Target, a DUF6933 domain-containing protein: MKRTKIHTTKKLQKLVKKLISTDQNHDSGKLGKWNGTVFYVDRKKCWLLTNGLTKYNVILTDIKASDLTNIDSIFKESFFGQLVYDGIITDFEKLDLIIGQLEFLPTDNDRKTTGYQNHRLRDLDWWKYEFGSLENMPIKDLTNRLNTSPIHIGKGHKTSDYTDSIKEMEKLLAE

Starting design, a 64-residue minibinder: MSLKRKVLRMVENYKSYSYDEIEELYEEVEEYLKKNKGNPDSAETIFMSFAKKFLKYLLSRMAQ

Computed backbone of the complex, before any changes:
């Protein structure tokens, strides 16, 4: 059963075109949808997946066409590993069932989430220049930096006017 | 290297770890938890308890 929607940019859609579903359904599950895009390090295709509700980021590294058969488990392993790295306590067995299988969709035109993603891609571009190669990039640590970047939600500049993706994911998983 | 750093290094590089390497790490974490039953609320014990669940998840997936 497919339970987790991933809305794709044109770049990612080309890579998963045989998996793209055109069926619109409204069942987003507890985590809601994700937006996915592609960036390159050393000609290797990496996916940036950003949760629409929390802006939580997960990076899948070096995804080849042969990996698509196992993409559900690759996503879950990477997401759960990022939760461990970020210190977000959860029940992995329950979360596995909540996620289920991935469903790839055309873009949903969520400009807030994709705009947020584009800013994160610029950070990743700078880091791939700084580290020089995918093998040298501490991907989970860099993703942690993306997930702790402040998100302005209030009108002022006090601590209460900011959140981050880790805080939002913690709240969501605690519900 | 500390056990926490061993776990985080595996999390960073999990694709390059074999089933046996992850199983060995799982056993190290289990041993830590047995020795630290008296400190269930320490940050390191909480982390190791959570890490054990992730390692078990990985082993289960790799056994299929």
């Amino acid at each position: 059963m497919k339970r987790t929607k991933i809305h794709t940019t044109k770049k990612l859609q080309k890579l998963v075109k045989k998996l793209i579903s055109t069926d619109q359904n409204h069942d987003s599950g507890k985590l809601g949808k994700w937006n996915g895009t592609v960036f390159y390090v050393d000609r290797k295709k990496c996916w940036l997946l950003t949760n629409g509700l929390t802006k939580y980021n997960v990076i899948l590294t070096d995804i080849k066409a042969s990996d698509l058969t196992n993409i559900d488990s690759i996503f879950k392993e990477s997401f759960f590993g990022q939760l461990v790295y970020d210190g977000i306590i959860t029940d992995f067995e329950k979360l596995d069932l909540i996620i289920g299988q991935l469903e790839f969709l055309p873009t949903d035109n969520d400009r807030k989430t994709t705009g947020y993603q584009n800013h994160r891609l610029r950070d990743l571009d700078w880091w791939k220049y700084e580290f020089g190669s995918l093998e040298n990039m501490p991907i989970k640590d860099l993703t942690n930096r993306l997930n702790t970047s402040p998100i302005h939600i209030g009108k002022g500049h006090k601590t209460s006017d900011y959140t981050d993706s880790i805080k939002e994911m913690e709240k969501l998983l605690a519900e | 290297m500390s056990l926490k750093r061993k776990v985080l290094r595996m999390v960073e590089n999990y694709k390059s770890y074999s089933y046996d390497e992850i199983e060995e790490l799982y056993e190290e974490v289990e041993e830590y938890l047995k020795k630290n039953k008296g400190n269930p609320d320490s940050a390191e014990t909480i982390f190791m308890s959570f890490a054990k669940k992730f390692l078990k998840y990985l082993l289960s997936r790799m056994a299929q």

The site comprised a target helix bearing Glu77, Phe80, Gly81, Val84 and Tyr85, the following loop leading to Phe92, and a separate stretch from Pro138 to Asp141. The binder faced it with helices 1 and 3. All structures and binding effects described here were predicted by computation, not measured.

Each design was made from the best one so far, called the template. Mutations always belong to the binder, and the residues they contact belong to the target.

Design 1 combined E12Q, I46Y, K53M and Y57L. Glu12 had hydrogen-bonded to the backbone of Ile139, Lys140 and Asp141, Ile46 had grazed Ile89, Lys53 had rested on Phe92, and Tyr57 on Phe80 and Asp96. Predicted affinity was greatly reduced. No reliable binding pose emerged, and no single mutation could be blamed.

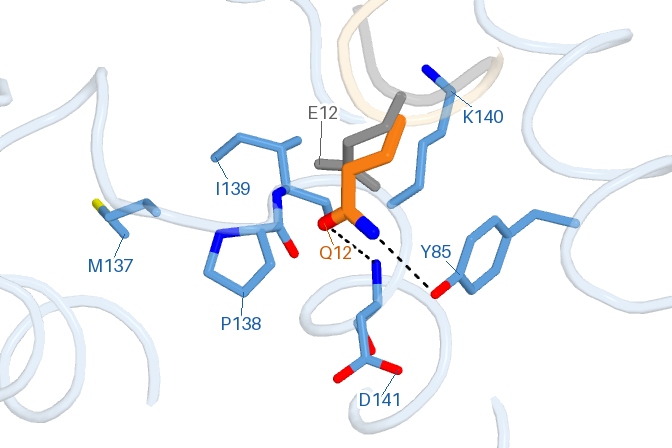
E12Q beside target Pro138 to Asp141, with the old side chain gray, the new one orange and target residues blue. In every panel, a dashed line is a polar contact in that particular model; the text counts only contacts that most of the models share.

Design 2 made A43K, F47R, F50T and K53Q in helix 3. Ala43 had lacked a steady partner, Phe47 had brushed Val84, Phe50 had lain against Leu83, Val84, the loop and Phe92, and Lys53 had met Phe92. Predicted binding improved, and this became the template. Lys43 stayed free, Arg47 made light contact, Thr50 kept Val84 and Phe92, and Gln53 added hydrogen bonds to the backbone of Thr90 and Phe92. Glutamine's amide suits exposed backbone and may have helped, though its share was not isolated here.

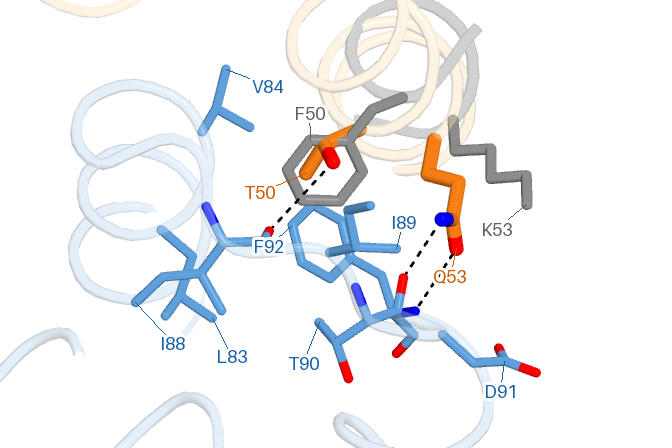
F50T and K53Q with target Val84 and Ile88 to Phe92.

Design 3 tried R61K in helix 3, where arginine had hydrogen-bonded to Ser73. Modelled binding dropped sharply. Lys61 lost that bond and only grazed Asp96, while Thr50 gained Ile88. These small shifts did not readily explain so large a cost.

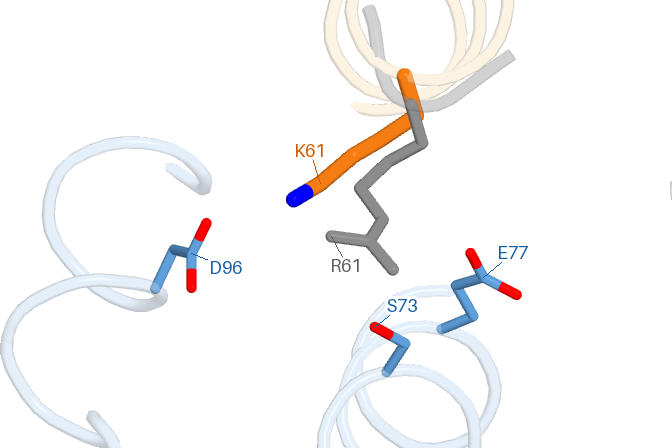
R61K with target Ser73, Glu77 and Asp96.

Design 4 altered helix 1 with V7M, L8I, V11W and E12W. Val7 had skimmed Val84, Leu8 had met Tyr85, Val11 had nestled among Gly81, Val84, Tyr85 and Lys140, and Glu12 had held the backbone around Lys140. The predicted interaction became far weaker, with no dependable pose. Adjacent tryptophans may have been too bulky here.

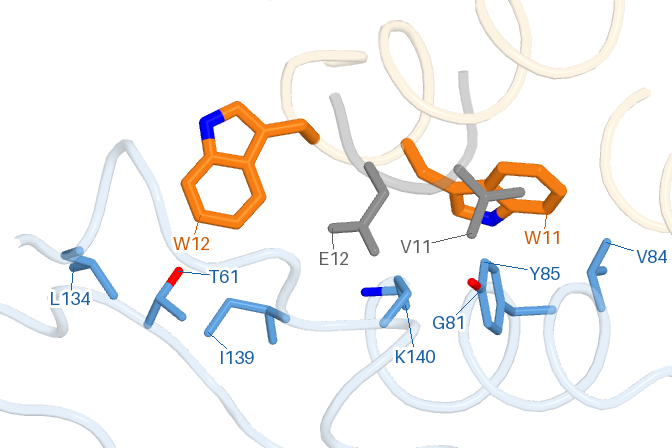
V11W and E12W with target Gly81, Val84, Tyr85 and Lys140.

Design 5 carried E12D, R47L, A51S and F54D. Glu12 had made its backbone bonds, Arg47 and Ala51 had brushed Val84, and Phe54 had covered Glu77, Phe80, Gly81, Val84 and Phe92. Computed affinity was greatly reduced, and the binder could not be placed reliably. Aspartate was plausibly too short at position 12 and too polar for the largely hydrophobic patch under position 54.

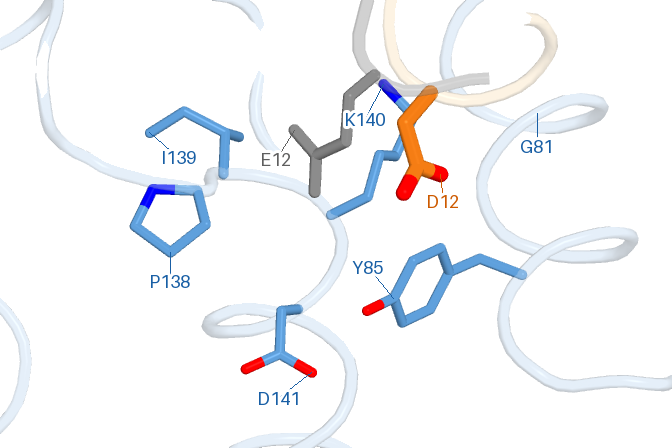
E12D, laid onto the earlier design's pose, with target Pro138 to Asp141.

Design 6 made V11A, trimming the valine seated among Gly81, Val84, Tyr85 and Lys140. Predicted binding was severely impaired. Ala11 barely reached Gly81, although Tyr57 gained Phe92. Glycine leaves a hollow on a helix surface, which valine's branched side chain probably filled.

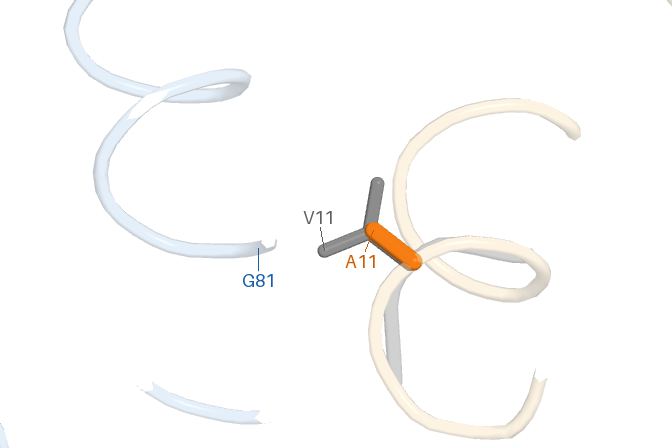
V11A with target Gly81, the old binder laid onto the new pose.

Design 7 made E12M, replacing the glutamate that lay against Pro138 and Lys140 and bonded to the nearby backbone. Modelled binding dropped steeply. Met12 only skimmed Lys140, Val11 lost Tyr85 and Gln53 lost its backbone bonds, although Ser49 and Thr50 gained loop contacts. A carboxylate readily accepts hydrogen bonds from backbone NH groups, and methionine probably could not replace that anchor.

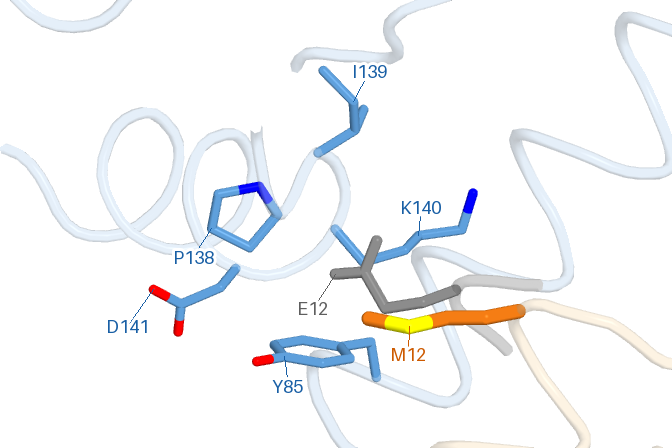
E12M with target Tyr85 and Pro138 to Asp141.

Design 8 combined E12Y, Y14N, Q53T and Y57I. Glu12 and Gln53 had bonded to target backbone, both tyrosines had leaned on Glu77, and Tyr57 also on Phe80. The computed interaction became much weaker, without a trustworthy pose. Disturbing the backbone bonds of both helices was a plausible cause.

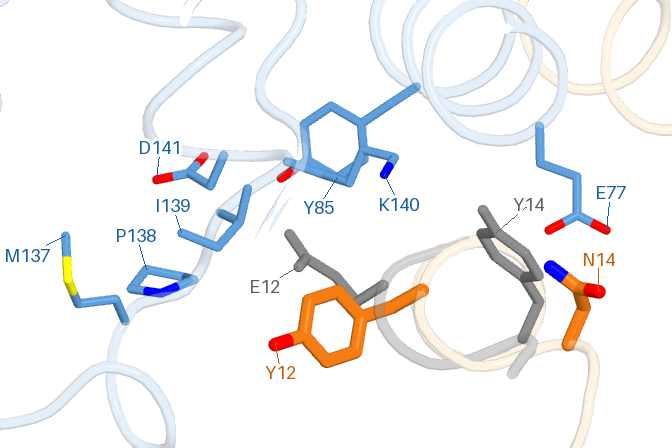
E12Y and Y14N with target Glu77 and Pro138 to Asp141.

Design 9 tried Y14H in helix 1, where tyrosine had rested on Glu77. Predicted affinity was reduced. His14 still met Glu77, Lys15 gained a salt bridge to it and Tyr57 bonded to Asp96, but Gln53 lost its backbone bonds. The smaller ring may have let the binder shift at the expense of the loop.

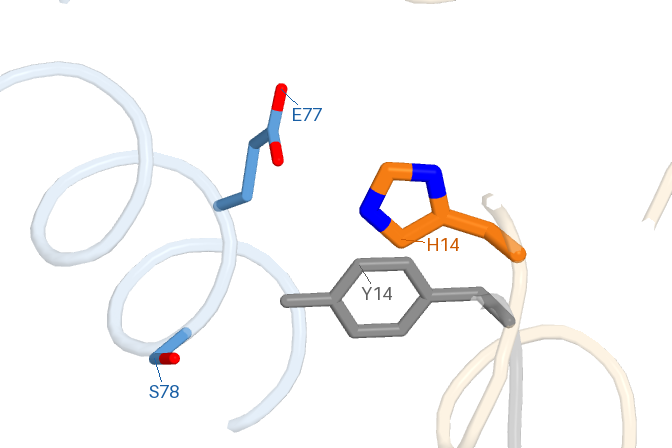
Y14H with target Glu77 and Ser78.

Design 10 made I46Q in helix 3, where isoleucine had lain against Ile89. Predicted binding improved, and the mutation joined the template. Gln46 kept Ile89, and Arg47 settled against Gly87. Glutamine may suit this spot because its methylenes can pack while its amide faces water.

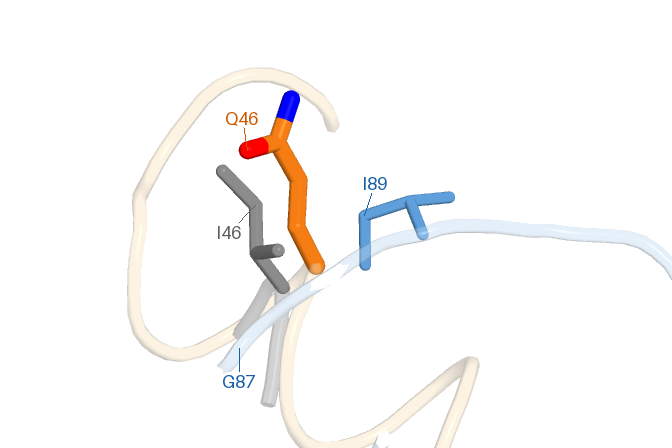
I46Q with target Gly87 and Ile89.

Design 11 made Q53K, restoring lysine where glutamine had bonded to the backbone of Thr90 and Phe92. Modelled binding dropped sharply. Lys53 touched Phe92 without those bonds, and Phe54 and Tyr57 lost Glu77. Packing alone was apparently insufficient at this position.

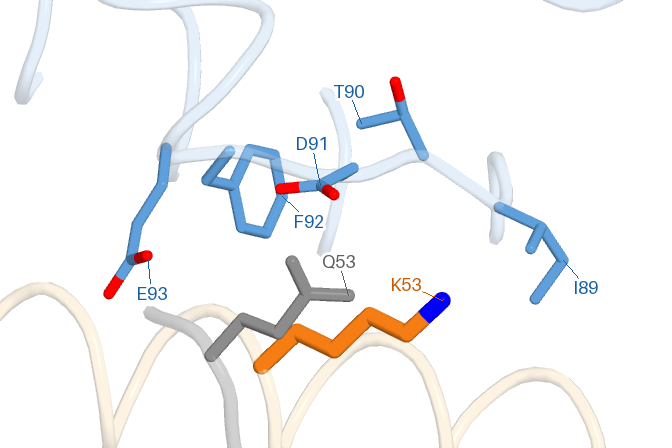
Q53K with target Thr90, Asp91 and Phe92.

Design 12 replaced the same backbone-binding glutamine through Q53H. The predicted interaction became far weaker. His53 also kept Phe92 and lost the bonds, suggesting that a rigid ring could not reproduce the reach and geometry of the amide.

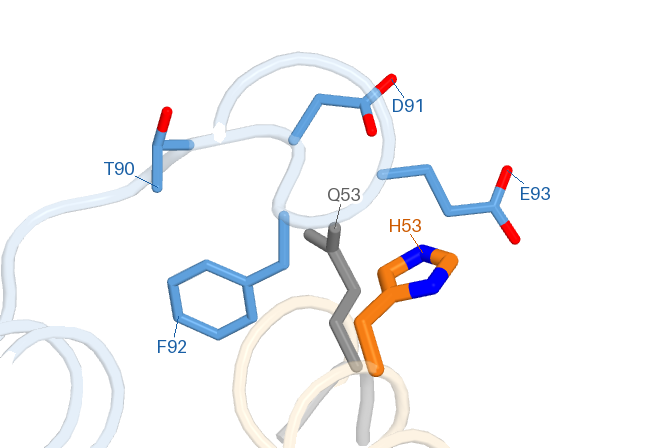
Q53H with target Thr90 to Glu93.

Design 13 carried V7Y, R47W, Q53I and Y57V. Val7 had grazed Val84, Arg47 had met Gly87 and bonded to the backbone of Tyr85, Gln53 had held Thr90 and Phe92, and Tyr57 had covered Glu77 and Phe80. Computed affinity was greatly reduced, and no convincing pose remained. Given the single mutations at position 53, losing glutamine probably contributed.

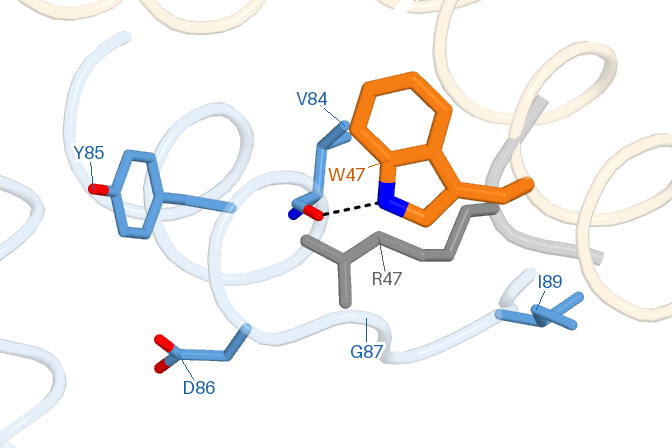
R47W with target Tyr85, Gly87 and Ile89.

Design 14 combined Q46L, T50Y, A51D and R61S. Gln46 had touched Ile89, Thr50 had met Val84, Phe92 and the backbone of Ile88, Ala51 had brushed Val84, and Arg61 had paired with Ser73 and Glu77. Predicted binding was severely impaired. Leu46 kept Ile89, Tyr50 lay along Ile89 to Asp91, Asp51 grazed Phe80 and Val84, and Ser61 came free. Val11 also lost Tyr85 and Lys140, so added bulk or a charge near hydrophobic residues may have displaced the binder.

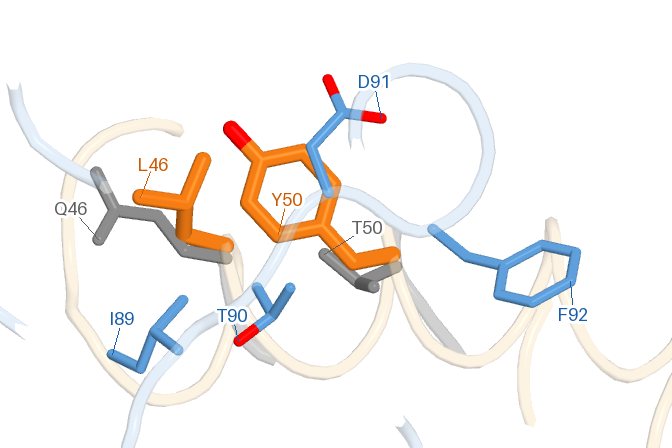
T50Y and Q46L with target Ile89 to Phe92, the old binder laid onto the new pose.

Design 15 made E12A, Y14Q, A51L and Y57K. Glu12 had held the backbone around Lys140, Tyr14 had touched Glu77, Ala51 had skimmed Val84, and Tyr57 had covered Glu77 and Phe80. Modelled binding dropped steeply. Ala12 met Tyr85, Gln14 came free, Lys57 moved to Phe92, and Leu51 took up Val84, which Val11 lost along with Gly81. Removing the glutamate anchor likely contributed.

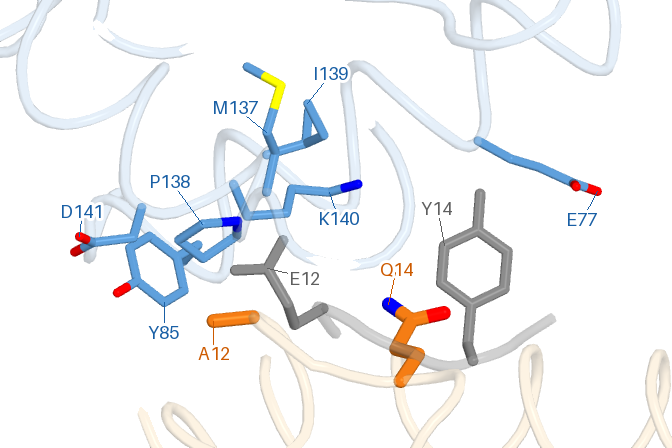
E12A and Y14Q with target Glu77, Tyr85 and Lys140.

Design 16 tried R61T, where arginine had a hydrogen bond to Ser73 and a salt bridge to Glu77. The predicted interaction was about as strong as before, and the template kept arginine. The threonine merely brushed Glu77, suggesting that those polar contacts were dispensable.

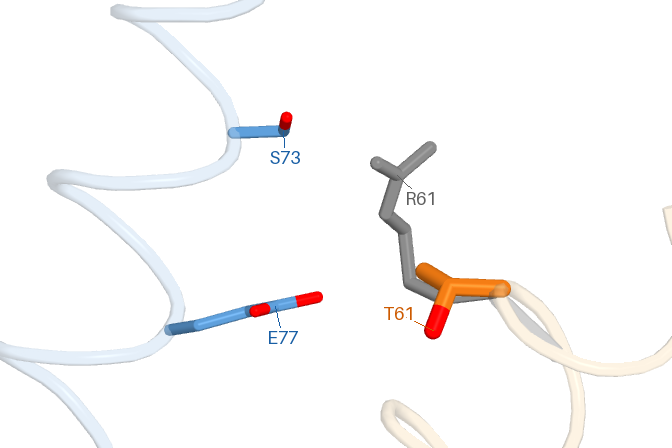
R61T with target Ser73 and Glu77.

Design 17 combined K15Y, Q46D, T50V and Y57E. Lys15 had grazed the target's Thr61, Gln46 had touched Ile89, Thr50 had met Val84, Phe92 and the backbone of Ile88, and Tyr57 had covered Glu77 and Phe80. Computed affinity was greatly reduced. Tyr15 bonded to Glu77 and Asp46 kept Ile89, but Val50 made no backbone bond and Glu57 only skimmed Phe80, Phe92 and Glu93. Losing threonine's hydroxyl, or trading a ring for an acid near target acids, may have been responsible.

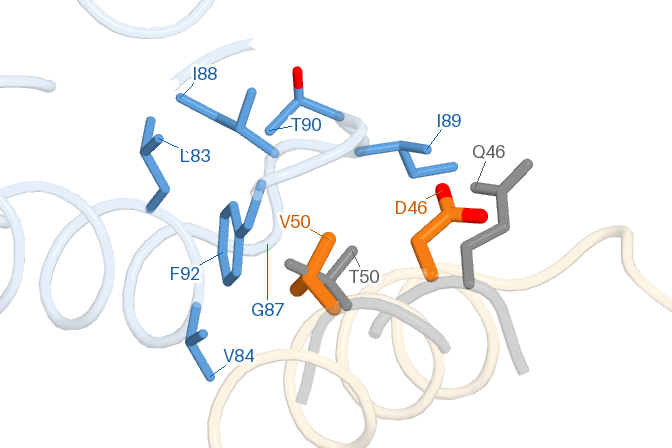
T50V and Q46D with target Val84, Ile88, Ile89 and Phe92.

Design 18 repeated R61K on the current template, whose arginine engaged Ser73 and Glu77. Predicted binding improved, and lysine was carried forward. Lys61 kept both partners, while Arg47 and Thr50 gained backbone bonds to Gly87 and Thr90, respectively, and Phe54 lost Glu77. Better seating on the loop may explain the gain. Only I46Q separated this from design 3, so the same mutation had opposite predicted effects in nearly identical backgrounds.

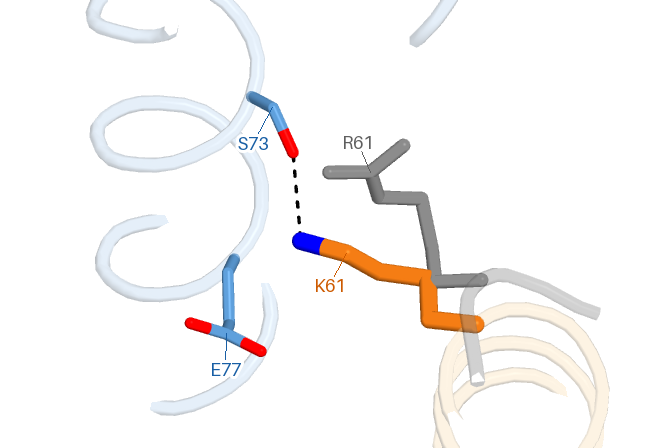
R61K with target Ser73 and Glu77.

Design 19 made K43L in helix 3, where lysine had lightly touched Ile89. Modelled binding stayed about level, and the template was retained. Leu43 touched Ile89 just as lightly, although Thr50 gained contact with it. Position 43 was probably too peripheral to matter much.

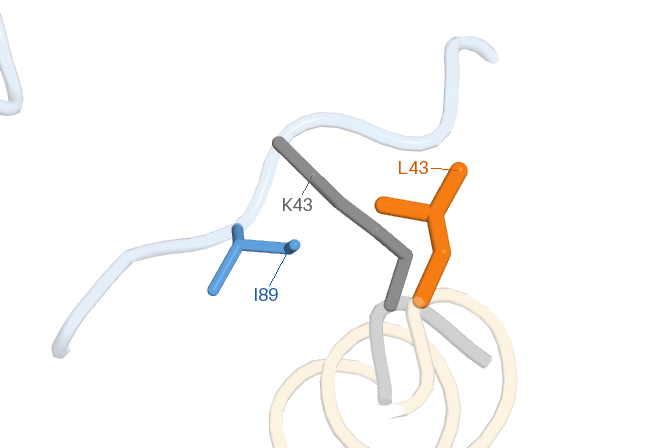
K43L with target Ile89.

The best overall was design 18, predicted to bind far better than the start, with A43K, I46Q, F47R, F50T, K53Q and R61K: MSLKRKVLRMVENYKSYSYDEIEELYEEVEEYLKKNKGNPDSKETQRMSTAKQFLKYLLSKMAQ

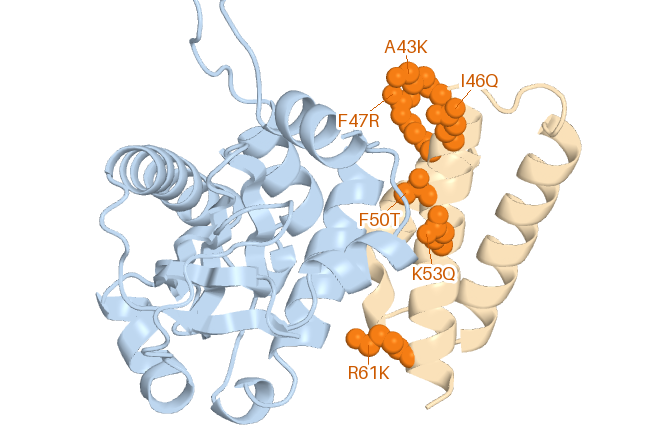
The final complex, with the target pale blue, the binder pale orange and side chains that differ from the start as orange spheres.

For this target, the predictions favored a hydrophobic centre flanked by hydrogen bonds to backbone. Single mutations gave the clearest support to a compact valine at binder position 11 over Gly81, glutamate at 12 against Ile139 to Asp141, glutamine at 53 against the backbone around Phe92, and tyrosine at 14 beside Glu77. Leu8, Phe54 and Tyr57 supplied further packing, though none was tested alone. Along the target loop, the favored side chains were polar ones that could also pack, namely Gln46, Arg47 and Thr50, while Lys61 helped only alongside Gln46. The predictions argued against shrinking Val11 or replacing Glu12 or Gln53 and, less certainly, against very bulky residues at 11 or acids facing the Phe80, Val84 and Phe92 patch.